# Side-chain swaps in a minibinder for a DUF3841 protein

The target was the DUF3841 domain-containing protein of Eubacterium pyruvativorans.

Target sequence: MNERVTMWSSQTPEVLDIIRRDGVSTVKRAYIRKKYGETAWIFLEAYDFMNGALRRKVPQPEGAESPVWMFRDPSRASMDASSVLLELSVPADQMICFDLREWQKILGLSFLGSREETAAFQRKLKRFGIREVSDVFGSGFYPSLRREVINSWQNLFSDTAIYEEYIQGAAWCIRKEWIISVTEGGQTNE

Starting binder: MEEDPYKPTLEEDAAHLRFKLKFLVRKLRNNKDDEEGIEEWKKELKEFLKEIIDFFKRFERFIKRR

Predicted starting complex, target first:
């Protein structure tokens, strides 16, 4: 069965041009370094986790190195005057979905767990003299703690129902045949 | 085709700004006795404030669409 899900993704006009010309657009890992500069290593940690999760469900196409983001609620897609909003019909087997609020915690390199588990982990950090969980990742001194944090991120994919306004999706690409509609951004006050 | 094809999500912008603030605070503490370092820190702070303003403009538009 090939179920489809309507998703929205805000993209640049350049991405739309690539999709129209080539039939598909993908993200390169090098773009993340350029985009974020000194914070890039943080995003690469989170993205490496998501890449692993996506790869387990969706075969990784040639040239795709990082996820493309999409949302069930179009109001969650960021828009500005230079953006286009893509309404997409996406095969369910070509993406994974998760709660964007929990994903935001992973983007901060936070531990994901129950209240009890999180409290226990915070006490462990305190015993090691670690003020912030992100410091577990940068130094190389805490490989066991780093693994523990990354392992906790599996909770992103719990069976808990997610309100539609919080559903975010990850896919390897956007394909031309997925596009239902295109809405262009308007002028904005700056 | 070599342009950066993807803009950050609102959540990614928020995460980026949180870490930049953390880095700015750390740099201030590390440079508190270095006059040249403090001047460079002030330039970085001004750039961060511009990013904060841009983020709030995105966030405001996001709220208005609801």
């Amino acid at each position: 069965m090939n179920e489809r899900v309507t998703m929205w993704s805000s993209q640049t006009p350049e991405v739309l041009d690539i999709i129209r010309r080539d039939g598909v657009s993908t993200v390169k890992r090098a773009y993340i370094r350029k985009k974020y500069g000194e914070t890039a290593w943080i995003f690469l940690e989170a993205y490496d986790f998501m890449n692993g999760a996506l790869r387990r469900k969706v075969p990784q196409p040639e040239g795709a190195e990082s996820p493309v983001w999409m949302f069930r609620d179009p109001s969650r897609a960021s828009m500005d005057a230079s953006s286009v909003l893509l309404e997409l019909s996406v095969p369910a087997d070509q993406m994974i979905c998760f709660d964007l609020r929990e994903w935001q915690k992973i983007l901060g390199l936070s531990f994901l767990g129950s209240r009890e588990e999180t409290a226990a982990f915070q006490r462990k950090l305190k015993r090691f003299g670690i003020r912030e969980v992100s410091d577990v990742f940068g130094s190389g001194f805490y490989p066991s703690l780093r693994r523990e944090v990354i392992n906790s991120w599996q909770n992103l994919f719990s069976d808990t129902a997610i309100y539609e306004e919080y559903i975010q999706g990850a896919a390897w690409c956007i394909r031309k045949e997925w596009i239902i509609s295109v809405t262009e951004g308007g002028q904005t006050n700056e | 085709m070599e342009e950066d094809p993807y803009k950050p999500t609102l959540e990614e912008d928020a995460a980026h700004l949180r870490f930049k603030l953390k880095f700015l605070v750390r740099k201030l503490r590390n440079n508190k006795d270095d006059e040249e370092g403090i001047e460079e820190w002030k330039k970085e702070l001004k750039e961060f404030l511009k990013e904060i303003i841009d983020f709030f403009k995105r966030f405001e538009r996001f709220i208005k669409r609801r």

All structures and binding outcomes here were computed, and none was measured experimentally.

## Candidate 1

E11I replaced a glutamate in the binder's first helix that rested against target Q104. Predicted affinity was essentially unchanged, and the swap was not kept. Isoleucine reached target L100 and L107 as well, but the added hydrophobic contact brought no evident benefit.

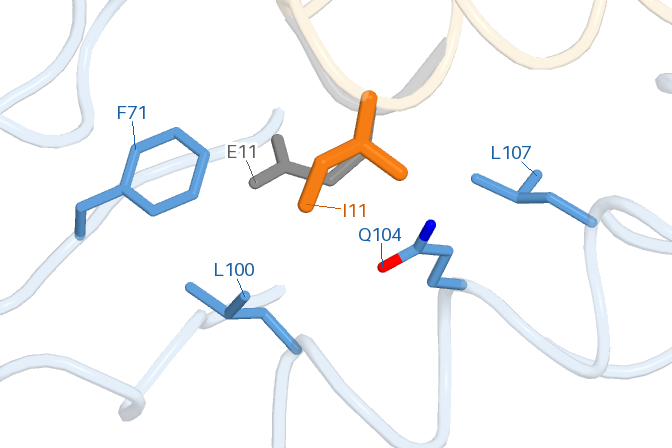
E11I beside target L100, Q104 and L107, with the old side chain gray, the new one orange and target residues blue. Here and below, any dashes link polar atoms that lie close in one sampled model; some don't hold up in repeat predictions, and the text doesn't count them.

## Candidate 2

F19Y and R26Y both altered the first helix, where F19 lay against target I42, G108 and S134, and R26 formed a salt bridge with target D135. The pair was predicted to bind worse, and no reliable pose emerged. Burial of a hydroxyl, loss of the salt bridge, or both may have been responsible.

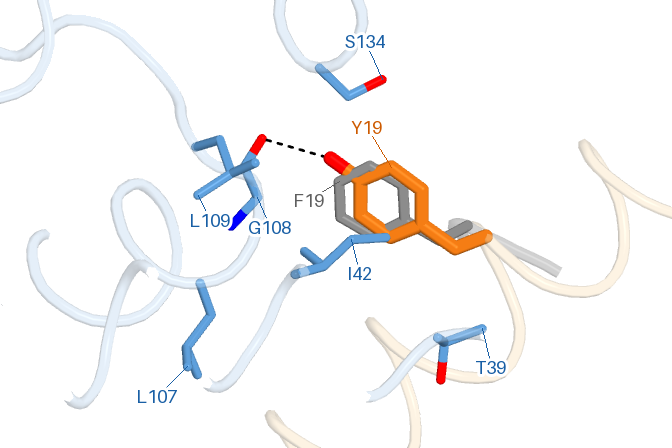
F19Y with target I42, G108 and S134.

## Candidate 3

F23D exchanged a first-helix ring that covered target E38, T39 and I42. The predicted effect was negative, and the binder could not be placed with confidence. Aspartate probably gave up hydrophobic packing while bringing a negative charge near target E38.

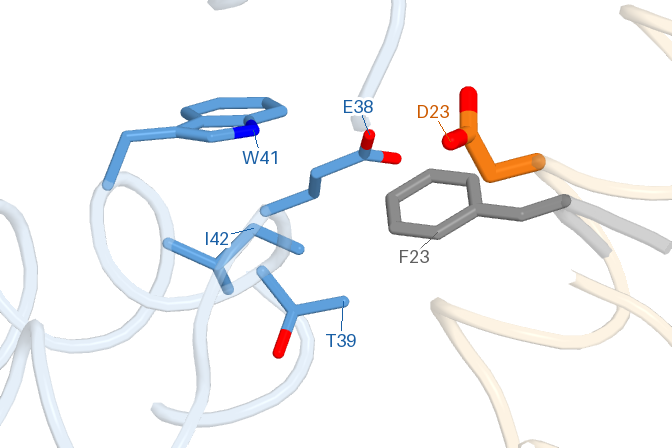
F23D near target E38, T39 and I42.

## Candidate 4

K27L removed a first-helix lysine that formed a salt bridge with target E38. Predicted affinity was far lower, with no dependable pose. Leucine cannot pair with a carboxylate, so this charge pairing appeared to matter greatly.

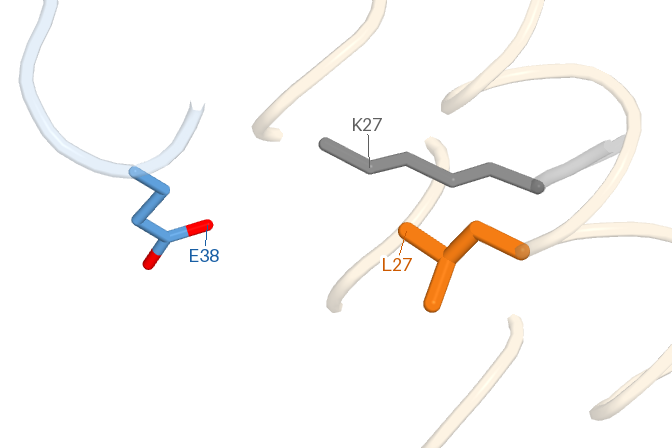
K27L opposite target E38.

## Candidate 5

This candidate combined P8A, E12H and F23K. Binder P8, in the opening loop, touched target K35 and Y36. Binder E12 hydrogen-bonded to target Y47 and W69 and lay against F43 and L107, while binder F23 covered target E38, T39 and I42.

The candidate underperformed badly in silico, and its placement was uncertain. Losing the glutamate's hydrogen bonds or the aromatic ring could explain this, though no swap could be singled out.

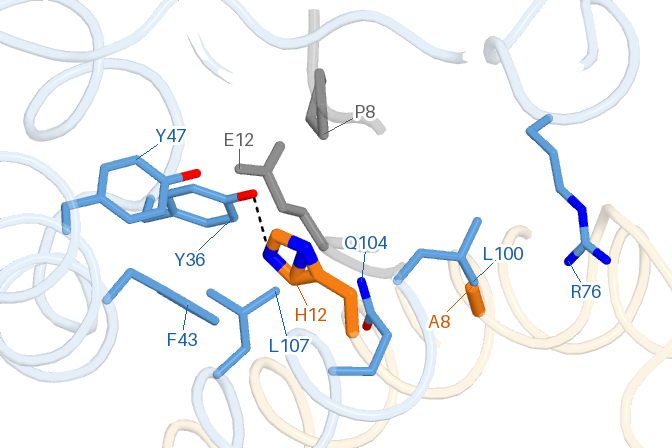
E12H and P8A among target Y36, F43, Y47 and L107.

## Candidate 6

A14E changed a first-helix alanine that had no consistent contact with the target. The swap was expected to enhance affinity, and this candidate became the working design. The glutamate only grazed target Q104. A polar interaction with that amide was plausible, but so light a contact did not fully explain the gain.

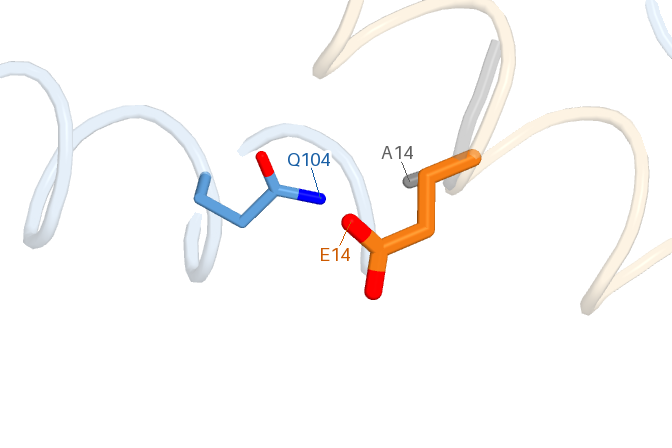
A14E next to target Q104.

## Candidate 7

Y6E, K22R and F23E came together. In the working design, loop residue Y6 nestled against target V27, I32, K35 and Y36 and hydrogen-bonded to Y47 and W69. Binder K22 paired with target E132, and binder F23 still covered target E38, T39 and I42.

The result was predicted to bind much worse and had no trustworthy pose. Trading packed rings for carboxylates seemed a likelier cause than the charge-preserving K22R.

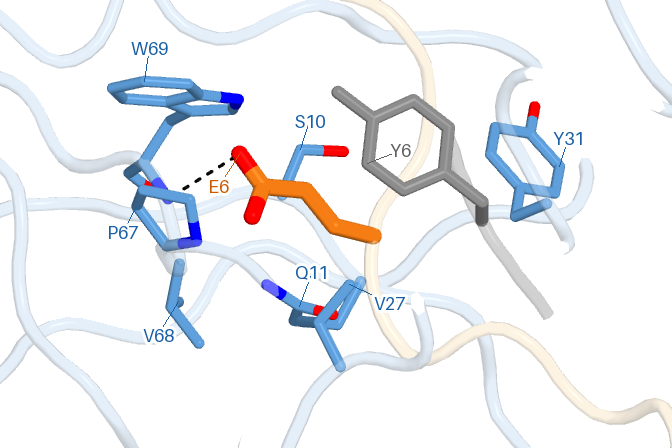
Y6E near target V27, Y31 and W69.

## Candidate 8

D4T altered a loop aspartate touching target K34, and E12M replaced the glutamate bonded to target Y47 and W69. The predicted effect was strongly negative, leaving the binding mode unresolved. Methionine can pack against hydrophobic groups but accepts hydrogen bonds poorly, which made E12M a plausible, unproven cause.

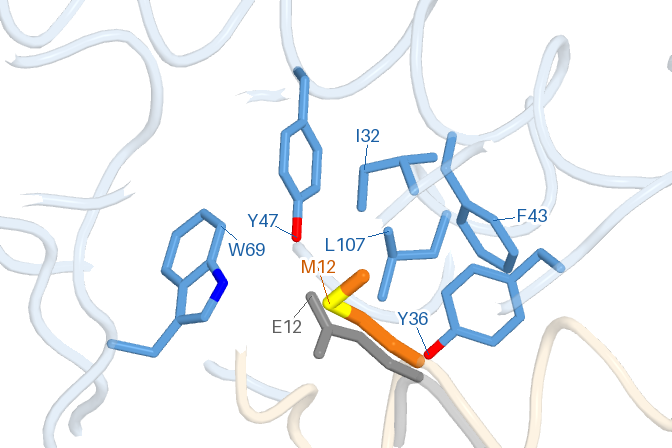
E12M among target F43, Y47, W69 and L107.

## Candidate 9

E2K reversed the charge of a loop residue that brushed target K34. This swap was expected to reduce affinity and was dropped. Lysine brushed K34 just as lightly, while a distant salt bridge between binder R66 and target E165 disappeared. The local contacts offered no clear explanation.

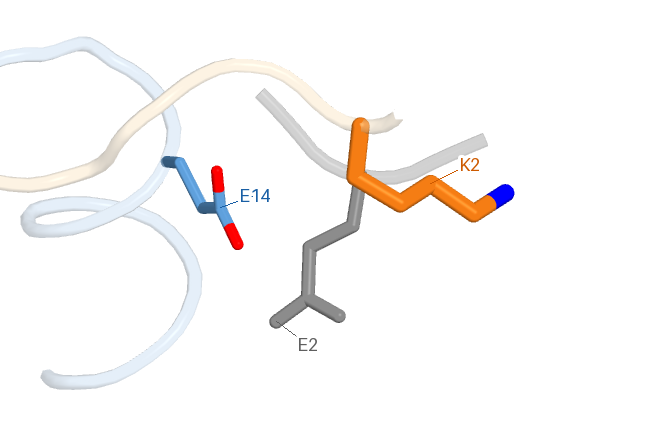
E2K with target E14.

## Candidate 10

The swaps were P8S, K20M and R61I. Binder P8 lay against target K35 and Y36, binder K20 skimmed target E38 and T39, and binder R61, in the second helix, rested on target D80. Together the swaps outperformed the working design in silico, and all were carried forward.

Serine made only faint contact with target K35, Y36 and S78. Methionine settled onto target T39, isoleucine packed against target M79 and D80, and binder R66 gained a salt bridge to target D73. Added nonpolar packing may have helped, although the individual contributions could not be separated.

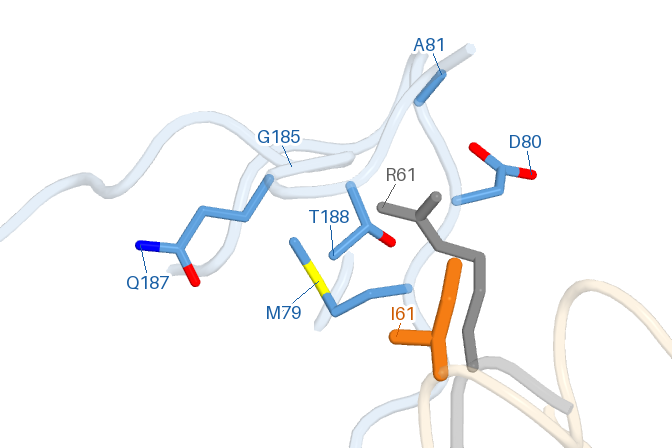
R61I beside target M79, D80 and A81.

## Candidate 11

M1W, K22Y and R58Y each introduced a ring. Binder M1 had grazed target Y31, binder K22 had paired with target E132, and binder R58, in the second helix, had hydrogen-bonded to target S78. Predicted affinity was lower.

Tryptophan found no lasting contact. Binder Y22 lay against target E132 and hydrogen-bonded to D135, while binder Y58 kept the bond to target S78 and added packing and a backbone hydrogen bond with M79. However, binder K7 lost its links to target D80 and S83, gaining one to S78. The salt bridges lost at positions 7 and 22 may have outweighed the new contacts.

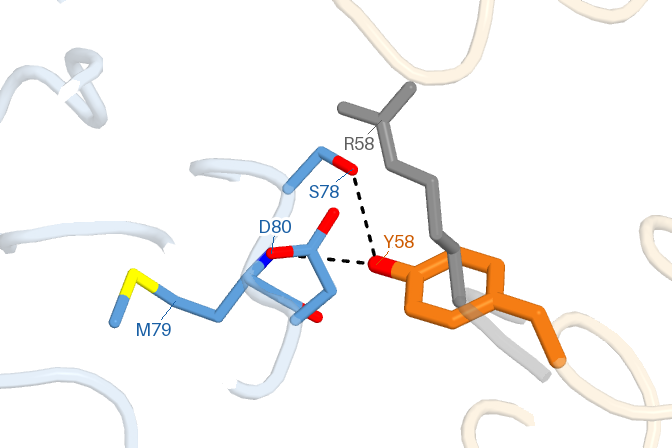
R58Y alongside target S78, M79 and D80.

## Candidate 12

S8K and I61M changed a serine lightly touching target K35, Y36 and S78, and an isoleucine packed against target M79 and D80. The pair was expected to reduce affinity sharply, and no convincing pose was found. A long, positive side chain near target K35 may have been crowded or repelled, though I61M could also have contributed.

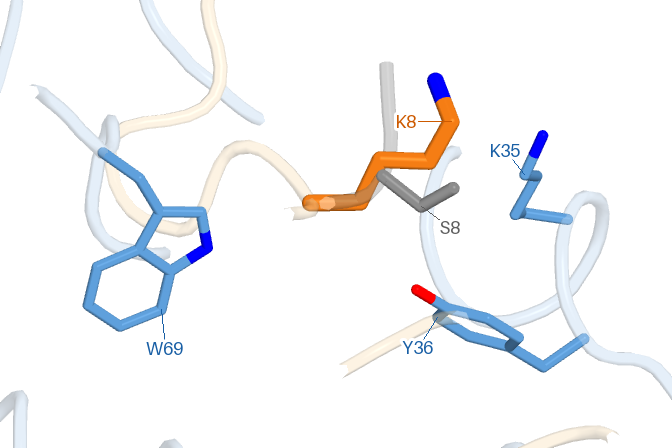
S8K, laid onto the working design's pose, near target K35, Y36 and W69.

## Candidate 13

L10T shortened a first-helix leucine in marginal contact with target S78. It underperformed in silico. Threonine made similarly marginal contact with target M79, and the opening loop's contacts shifted, with binder Y6 leaving target I32 and reaching V15 and S25. Threonine is less favorable in helices and may have unsettled the neighboring loop.

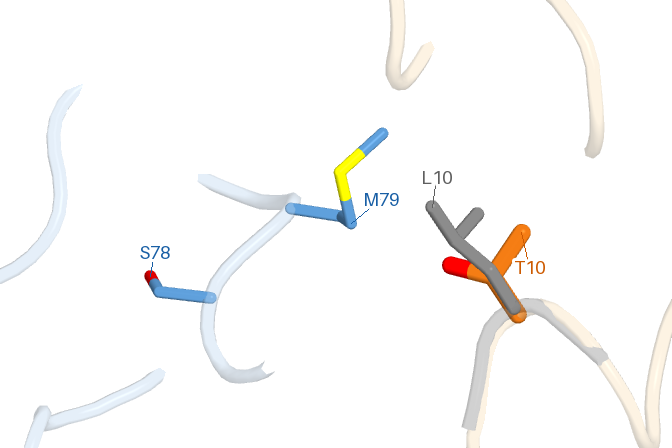
L10T near target S78 and M79.

## Candidate 14

T9E and R58F replaced a loop threonine seated against target W69 and F71, and the arginine bonded to target S78. Predicted affinity was much lower, and the pose was unreliable. Glutamate would put a charge against aromatic rings, and phenylalanine could not keep the hydrogen bond, so either might have hurt.

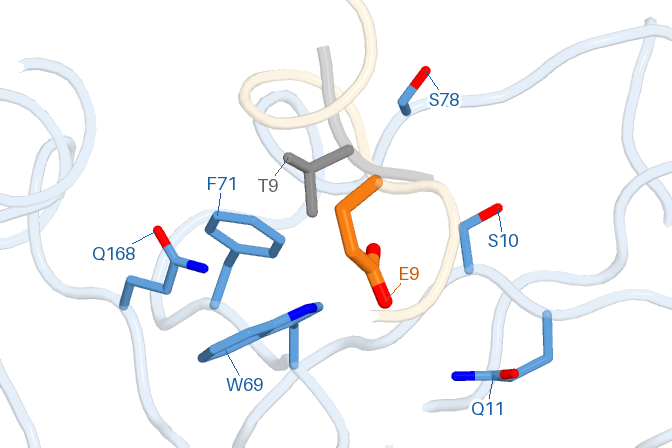
T9E, laid onto the working design's pose, beside target W69 and F71.

## Candidate 15

E2K and D4T were combined in the opening loop. Here binder E2 made a backbone hydrogen bond to target K34, while binder D4 touched target Y31 and K34 and bonded to the backbone of K35. The predicted effect was positive, and the pair entered the working design.

Lysine packed against target K34, and threonine against target Y31, K34 and K35, possibly suiting the ring and the lysines' hydrocarbon stems better than aspartate had. Each swap had appeared in an earlier unfavorable candidate, E2K on its own. The gain could therefore have come from D4T, the pairing or the changed background.

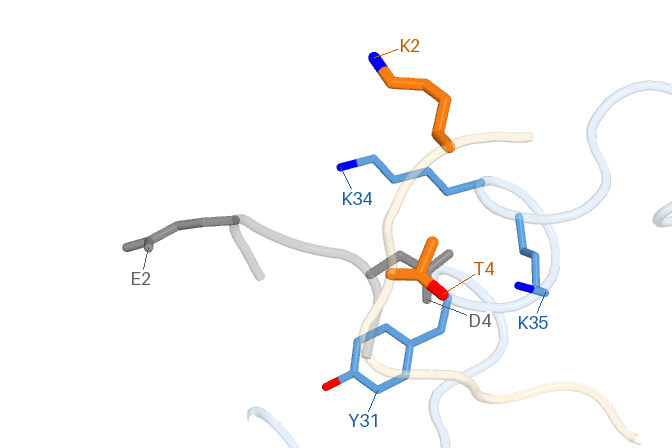
D4T and E2K with target Y31, K34 and K35.

## Candidate 16

This candidate carried K2R, F19L and E44H. Binder K2 touched target K34, binder F19 lay against target I42, G108 and S134, and binder E44, in the second helix, sat near the like charge of target E38. It was predicted to bind far worse.

Arginine kept the K34 contact, and histidine had no stable target partner. Leucine packed against target T39, I42 and F43 but missed G108 and S134, while binder A15, H16 and M20 each lost packing. This suggested that the ring had helped seat the helix, although F19L was not tested alone.

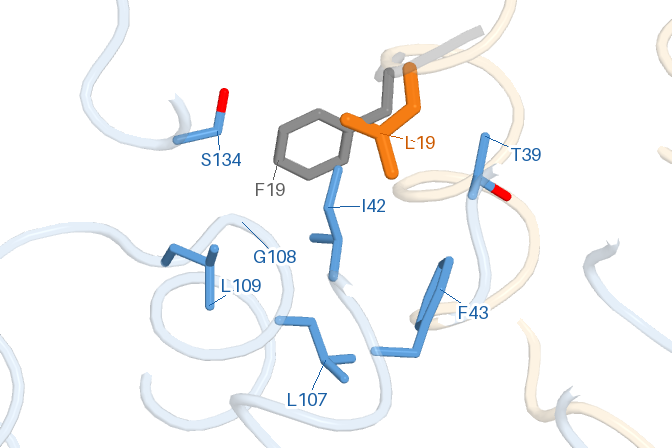
F19L among target T39, I42, F43, G108 and S134.

## The resulting design

The best design was candidate 15, carrying E2K, D4T, P8S, A14E, K20M and R61I. It was predicted to bind far better than the starting binder, with a confidently modelled interface.

Final binder: MKETPYKSTLEEDEAHLRFMLKFLVRKLRNNKDDEEGIEEWKKELKEFLKEIIDFFKRFEIFIKRR

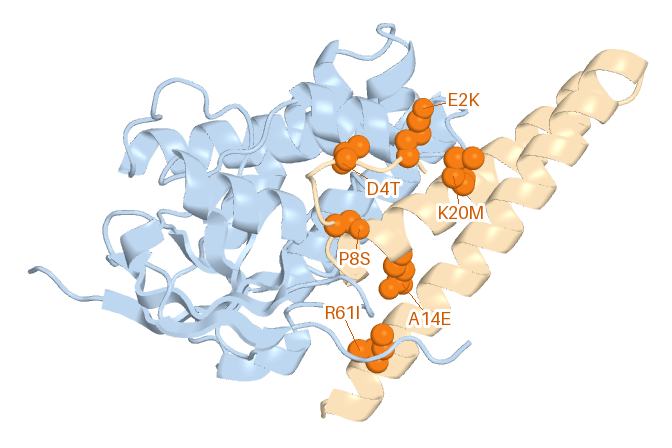
The final complex, with the target pale blue, the binder pale orange and side chains that differ from the start as orange spheres.

## What the target wants

Along the binder's first helix, the predictions favored phenylalanines at 19 and 23 around target I42, glutamate at 12 to bond with target Y47 and W69, and positive side chains at 22, 26 and 27 facing target E132, D135 and E38. Glutamate at 14, which hydrogen-bonded to target Q104 in the final model, and leucine at 10 were also preferred. Single swaps supported the choices at 10, 14, 23 and 27, whereas the rest depended on combined swaps.

In the opening loop, the favored design had Y6 packed and hydrogen-bonded, K7 paired with target D80, and small, uncharged residues at 4, 8 and 9. It also placed nonpolar side chains at 20 and 61 against target T39 and M79, and a hydrogen-bond donor at 58 beside target S78.

The predictions argued against replacing packed rings with charges, putting charge at 8 or 9, and giving up the helix's salt bridges. Extra contacts alone, as at position 11, did not ensure higher predicted affinity.